# A nanobody against the loops of a DUF2147 protein

A surface made largely of loops poses an awkward problem for recognition. Small residues offer little nonpolar area to bury, while exposed backbone groups need new hydrogen-bond partners once water is displaced. Such was the site on this target, a DUF2147 domain-containing protein from Pseudomonadota.

Target sequence: MKRYGMVGALVAGWLLAPAAAGAAPASAQGLWLTAAKDAVVEFAPCADAATALCGRIVWDKDAGTATDTCGVQIARLGREDGDTWRDGWAFDPRSGKRYKATLRASGKSLDLRAFVGVEVLGETERFTRVQALPSTPVCAK

Starting nanobody (VHH): QLQLVESGGGLVQAGGSMRLSCAASRNVGYYSVGWHRQAPGKQRELVAKIIYGVTYYADSVKGRFTISRDNTKNTVYLQMNSLKVEDTAVYYCAAYDFSLGKFYWGQGTQVTVSS

This is the structural model for those sequences.
Amino acid sequence: MKRYGMVGALVAGWLLAPAAAGAAPASAQGLWLTAAKDAVVEFAPCADAATALCGRIVWDKDAGTATDTCGVQIARLGREDGDTWRDGWAFDPRSGKRYKATLRASGKSLDLRAFVGVEVLGETERFTRVQALPSTPVCAK
Amino acid sequence: QLQLVESGGGLVQAGGSMRLSCAASRNVGYYSVGWHRQAPGKQRELVAKIIYGVTYYADSVKGRFTISRDNTKNTVYLQMNSLKVEDTAVYYCAAYDFSLGKFYWGQGTQVTVSS
């Protein structure tokens, strides 16, 4: 009966189209409220590299004022490794400091860990998923 | 103490152009730096700002004004094109220090647009 098993394998090749390389996974994508609840960051595939993940401020409670941070990119993650994004940086617009970073997202929470040198000595900011931006104020385009 | 000095103001005819300069006494690369204006009898309003290459413009100047930064000279510029009489004001440079929650202000420069 060994001859019948080989015929089925040839048809299955049509069902295994690989996922398009270059998309950031859906678990990290979306809108994320800061721990201080003063900004929302959007994580999405980077415009210059679809396999990388970029975080940009898309809402700020001070939007439209001299003190807002609207549009500032605060993170880039270069490589997904299991449940963790690696080879990244995080940027604090308040201090102008840039850190190495890793990112982990699950359902409702996202942990952005920023560090100098080794990850274990870093600090983590936890973001909360939101489904929509606050209606006001609006970051200007 | 950060010091800001504006220059480039003066009298210009409507439809003309002018460039304002804001020279900082030290690197302002991690400040939000902007231009504010105050017309007679009005409140001071934010006109444009730049933070880490990200720009903002008030609706009244969008498409006509351009803010830029030269970090090698510690200077922020406001290029003002297609000037209108309504643009007449004292223009102030300001830098916001997020860590201190504090603005530093320049002395202001007068811009007068004649019809």

Nothing was measured in a laboratory, and every structure and outcome came from computation. Numbering ran sequentially along each chain, without an antibody scheme.

In the starting model, the binder's S32, L46, K49, Y96, F98 and F103 gathered around the target loop from T65 to T69. The binder's Y52 met target F91, P93 and G96, and its V54 lay against target G71 and V72. Each step was made on the running best, initially this design.

## Step 1: I to V at position 51, V to G at position 54

With these two CDR2 side chains shortened, predicted binding deteriorated sharply versus the running best. Binder I51 had only grazed target D68, T69 and V72, whereas V54 had rested on target G71 and V72. The variant had no reliable pose. Glycine probably removed useful packing and loosened the loop, although neither replacement was tested alone.

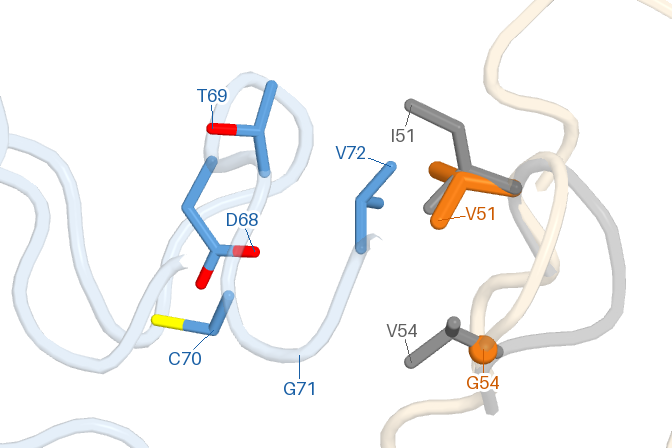
V to G at 54 and I to V at 51 near target D68 to V72, with old side chains gray, new ones orange and target residues blue. These views use one predicted model apiece and draw its polar contacts as dashes; the text follows the consensus of the predictions, so the two can differ.

## Step 2: Y to R at position 30

The outcome of this CDR1 replacement was a large gain in predicted binding, and the variant became the running best. The tyrosine had leaned on target G96, while arginine only brushed target S95 and G96. A hydrogen bond from binder K62 to the backbone of target K141 also disappeared. These diminished contacts did not explain the gain.

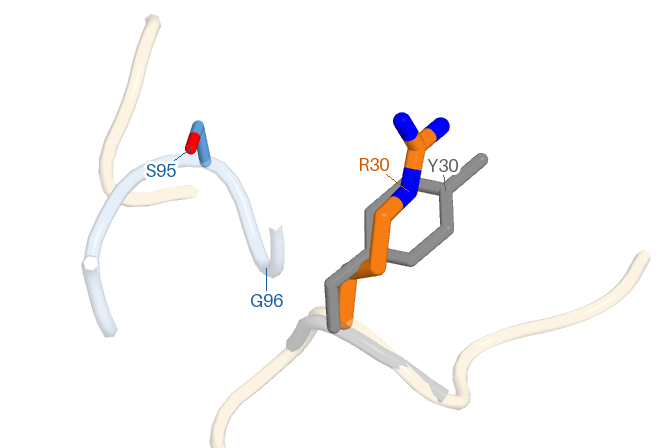
Y to R at 30 beside target S95 and G96.

## Step 3: K to Q at position 49, Y to N at positions 56 and 96

With these three amides, modelled binding came out far weaker than for the running best. Binder K49 had formed a salt bridge with target D68 and a hydrogen bond to its backbone. Binder Y56 had touched target G64 and A140, and Y96 had covered target T67. No dependable complex emerged, plausibly because a charge pair and aromatic surface were lost together.

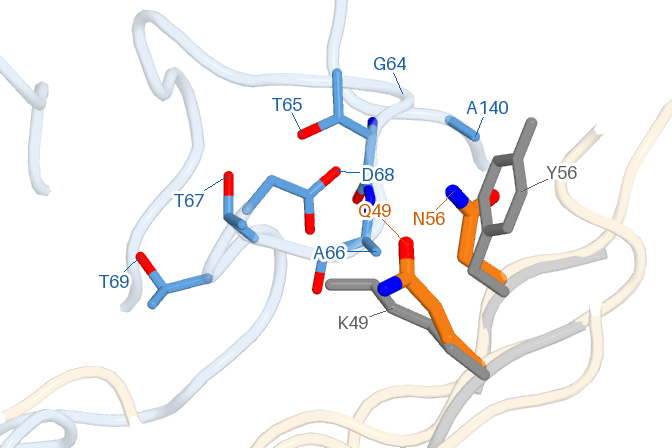
K to Q at 49 and Y to N at 56, with target G64 to T69 and A140.

## Step 4: I to E at position 51, Y to L at position 52, S to E at position 99

The effect on the binder's predicted hold was a marked loosening, which left its placement uncertain. Binder Y52 had packed against target F91, P93 and G96 and hydrogen-bonded to the backbone of the latter two. Leucine lacked both its ring and its hydroxyl. Glutamate at 51 may also have been repelled by target D68, while S99, in CDR3, had scarcely reached target R94.

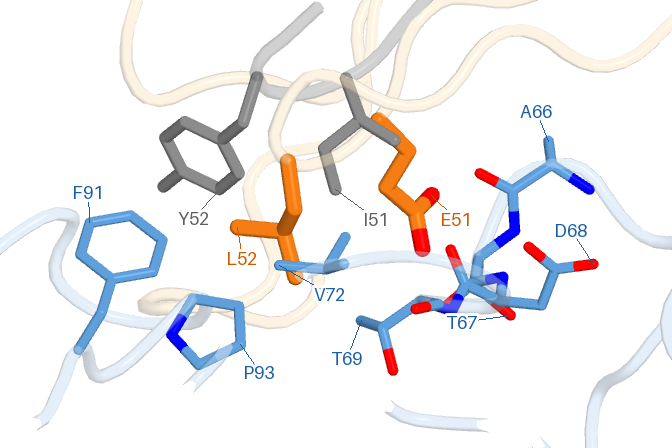
Y to L at 52 and I to E at 51 among target D68, V72, F91 and P93.

## Step 5: R to K at position 30, G to D at position 53, Y to S at position 56

Predicted binding improved, and all three replacements passed into the running best. Binder K30 just reached target S95, D53 made no lasting contact, and S56 retained only a trace of the tyrosine's contact with target A140. Elsewhere, binder I51 settled against target T69 and V72, and K62 regained its hydrogen bond to target K141. Closer seating of CDR2 may have helped, but no one replacement could be credited.

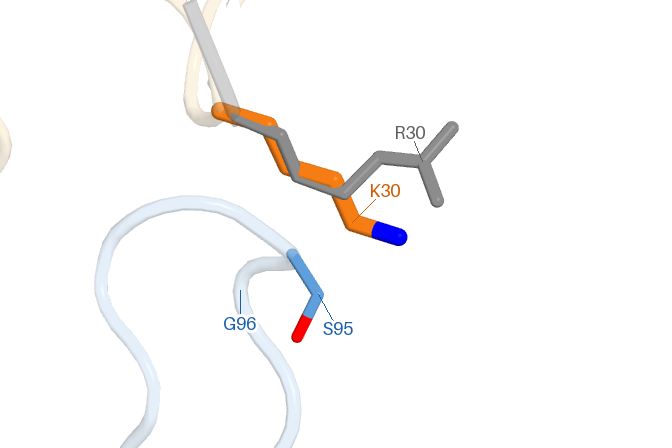
R to K at 30 next to target S95 and G96.

## Step 6: V to G at position 54, Y to F at position 96, G to A at position 101

The outcome was a large loss of computed binding, with no trustworthy pose. The binder gave up the valine that had met target G71 and V72, along with the hydroxyl of the ring lying on target T67. Its G101 had made no persistent contact, so the first two replacements were the likelier causes.

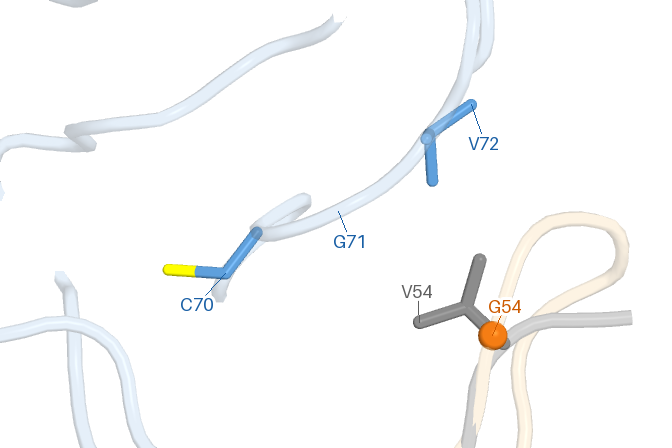
V to G at 54 opposite target C70, G71 and V72.

## Step 7: Y to T at position 96

With threonine at this CDR3 position, predicted binding came out much weaker than for the running best, and the binder could not be placed reliably. This lone replacement isolated the importance of Y96. Threonine offered a hydroxyl too, but was probably too short to replace the ring against target T67.

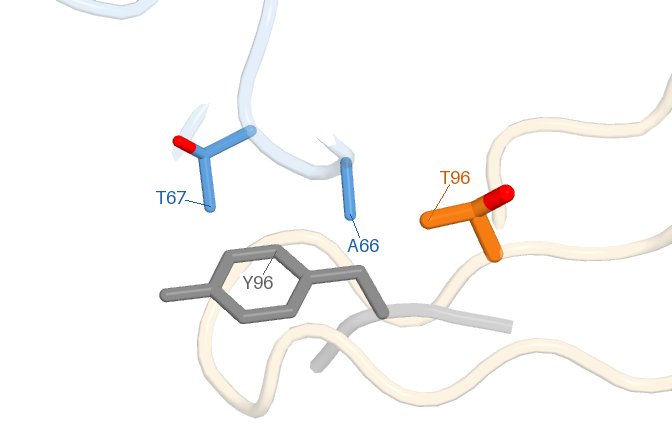
Y to T at 96 beside target A66 and T67.

## Step 8: F to S at position 98

This replacement made the modelled hold far looser and left no settled pose. Binder F98, in CDR3, had spanned two target loops, touching T67 and T69 on one and R94 on the other. A small polar serine presumably could not supply the broad nonpolar face that had linked them.

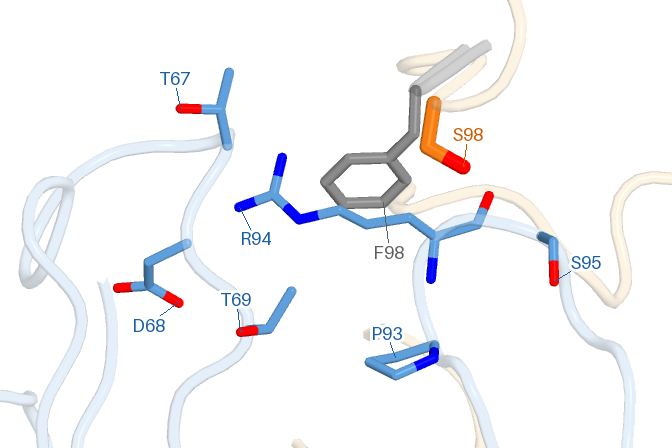
F to S at 98 with target T67, T69 and R94.

## Step 9: V to G at position 54, Y to S at position 96

Expected binding deteriorated severely versus the running best, and no convincing complex formed. Both replacements cut away binder surface, from against target G71 and V72 in one case and target T67 in the other. Given step 7, losing the ring at 96 might have sufficed, so the cost of glycine remained unresolved.

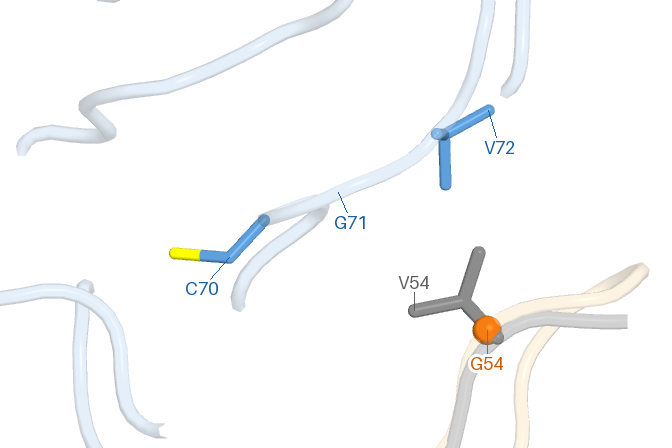
V to G at 54 near target C70 to V72.

## Step 10: Y to V at position 52, F to T at position 98

The outcome of exchanging these rings for short, branched side chains was a heavy loss of predicted binding. In the running best, Y52 lay against target V72, F91 and P93, and F98 against target T67, T69 and R94. The variant had no secure orientation, perhaps because neither substitute could reach across the target's loops.

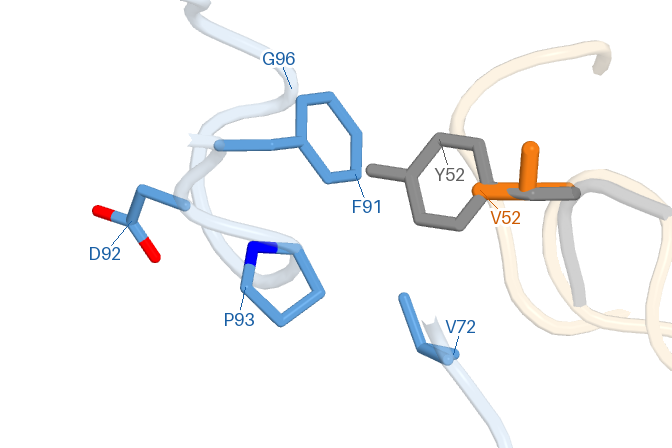
Y to V at 52 facing target V72, F91 and P93.

## Step 11: K to L at position 49, Y to K at position 52, V to L at position 54

With CDR2 altered in this way, computed binding came out far weaker than for the running best, and the pose was undetermined. Leucine at 49 could not pair with target D68, and lysine at 52 would have brought charge to nonpolar target V72, F91 and P93. The larger residue at 54 might also have crowded target G71.

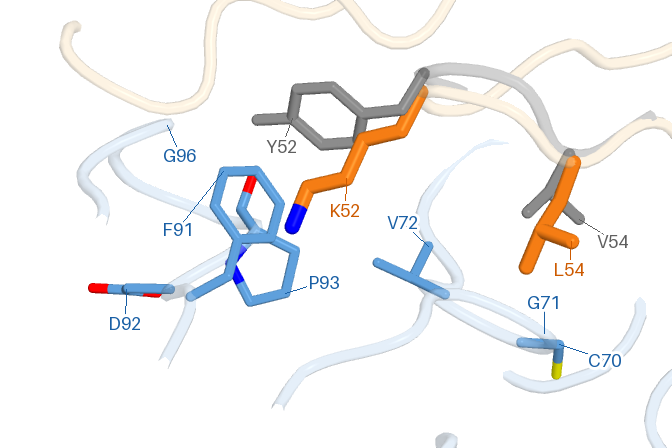
Y to K at 52 and V to L at 54, with target G71, V72, F91 and P93.

## Step 12: Y to K at position 52, S to F at position 56

The effect was a much looser predicted hold, without a credible pose. Binder S56 had only skimmed target A140, and earlier designs had accommodated an aromatic ring there. Suspicion therefore fell mainly on lysine, which displaced the tyrosine that had covered target F91 and hydrogen-bonded to the backbone of target P93.

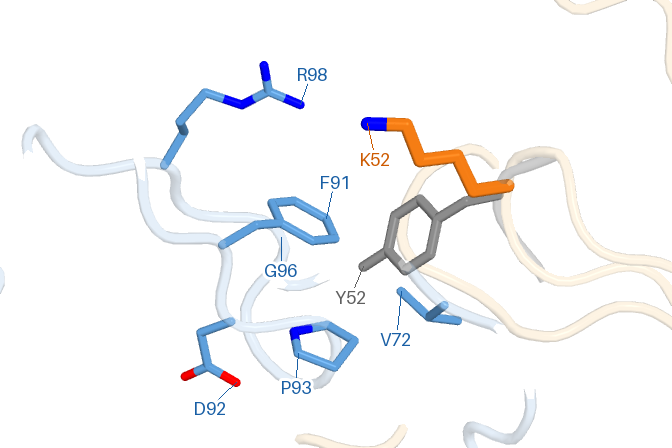
Y to K at 52 near target V72, F91, P93 and R98.

## Step 13: K to N at position 49, Y to F at position 52, Y to Q at position 96

Modelled binding deteriorated greatly versus the running best, and the binder found no definite position. Phenylalanine preserved the ring at 52 but had no hydroxyl to offer the target backbone. Its effect could not be separated from removal of the charge facing target D68 and the ring covering target T67.

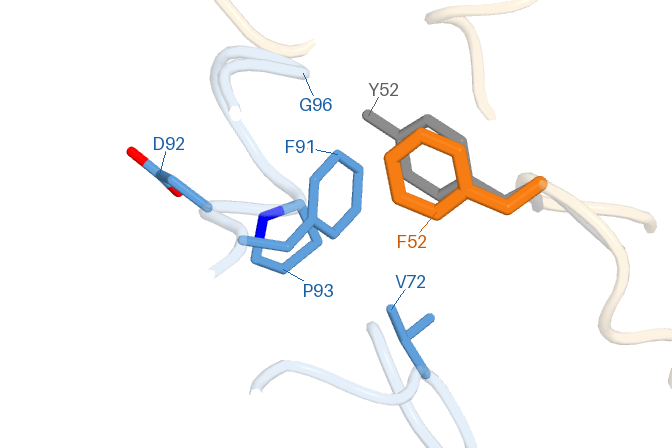
Y to F at 52 beside target V72, F91 and P93.

## Step 14: Y to F at position 96, F to H at position 98, F to Y at position 103

The outcome of these CDR3 ring exchanges was a large loss of predicted binding. The original residues had together covered target A66, T67, T69 and R94, but the variant adopted a different pose. Its F96 and Y103 met target P25 and Q29, while H98 touched target G30 and L31 and hydrogen-bonded to target E42. Aromatic character alone apparently did not preserve the original fit.

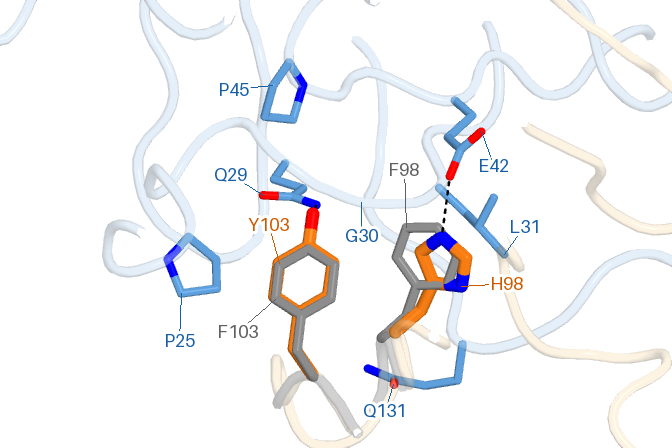
F to H at 98 and F to Y at 103, with target P25, Q29, G30, L31 and E42.

## Step 15: I to L at position 51, G to P at position 101

With this pair, predicted binding came out stronger, and the variant became the running best. Leucine lay against target T69 and V72 as isoleucine had, proline made no sustained contact, and binder K62 lost its hydrogen bond to target K141. The contacts offered no clear explanation, though leucine may have fitted better or proline may have stiffened CDR3.

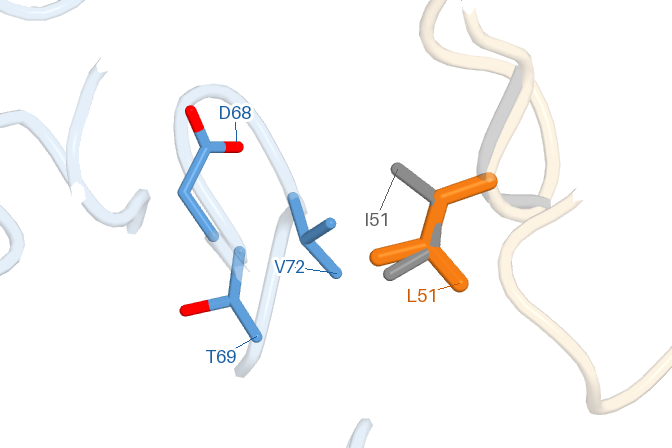
I to L at 51 alongside target D68, T69 and V72.

## Step 16: S to N at position 32, Y to I at position 96

These replacements left the computed hold far looser and the pose unresolved. Binder S32, in CDR1, had hydrogen-bonded to the backbone of target A66, an arrangement that the longer asparagine may have upset. Isoleucine removed the ring against target T67, which could alone have accounted for the result.

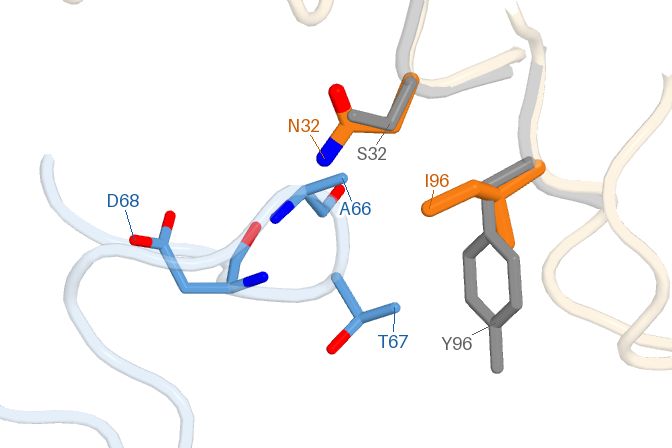
Y to I at 96 and S to N at 32 near target A66, T67 and D68.

## The final design and the demands of the site

The best design was that of step 15, with predicted binding far stronger than at the start. It carried Y to K at position 30, I to L at 51, G to D at 53, Y to S at 56 and G to P at 101, and its interface was modelled with confidence.

Final sequence: QLQLVESGGGLVQAGGSMRLSCAASRNVGKYSVGWHRQAPGKQRELVAKILYDVTSYADSVKGRFTISRDNTKNTVYLQMNSLKVEDTAVYYCAAYDFSLPKFYWGQGTQVTVSS

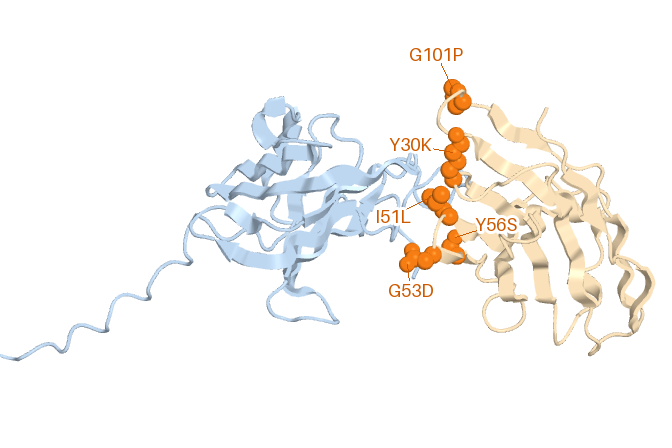
The final complex, with the target pale blue, the binder pale orange and side chains differing from the start as orange spheres.

The predictions favored a binder that enclosed target T67 with aromatic side chains. The evidence was firmest for Y96 and F98, each replaced alone, with F103 completing the cluster. Along the same target loop, the binder's small polar S32 bonded to the A66 backbone, its nonpolar framework residue L46 covered T65 and A66, and its positive K49 paired with D68.

In CDR2, the preferred arrangement placed aliphatic L51 and V54 around target V72, with Y52 against target F91 and P93. Support for these positions, as for 32, 49 and 103, came only from contacts and combined replacements, and L46 was never varied. At binder position 30, the predictions preferred a flexible basic residue to tyrosine. They disfavored small polar residues at 96 or 98, and combinations that neutralized K49, replaced Y52 or reduced V54 to glycine.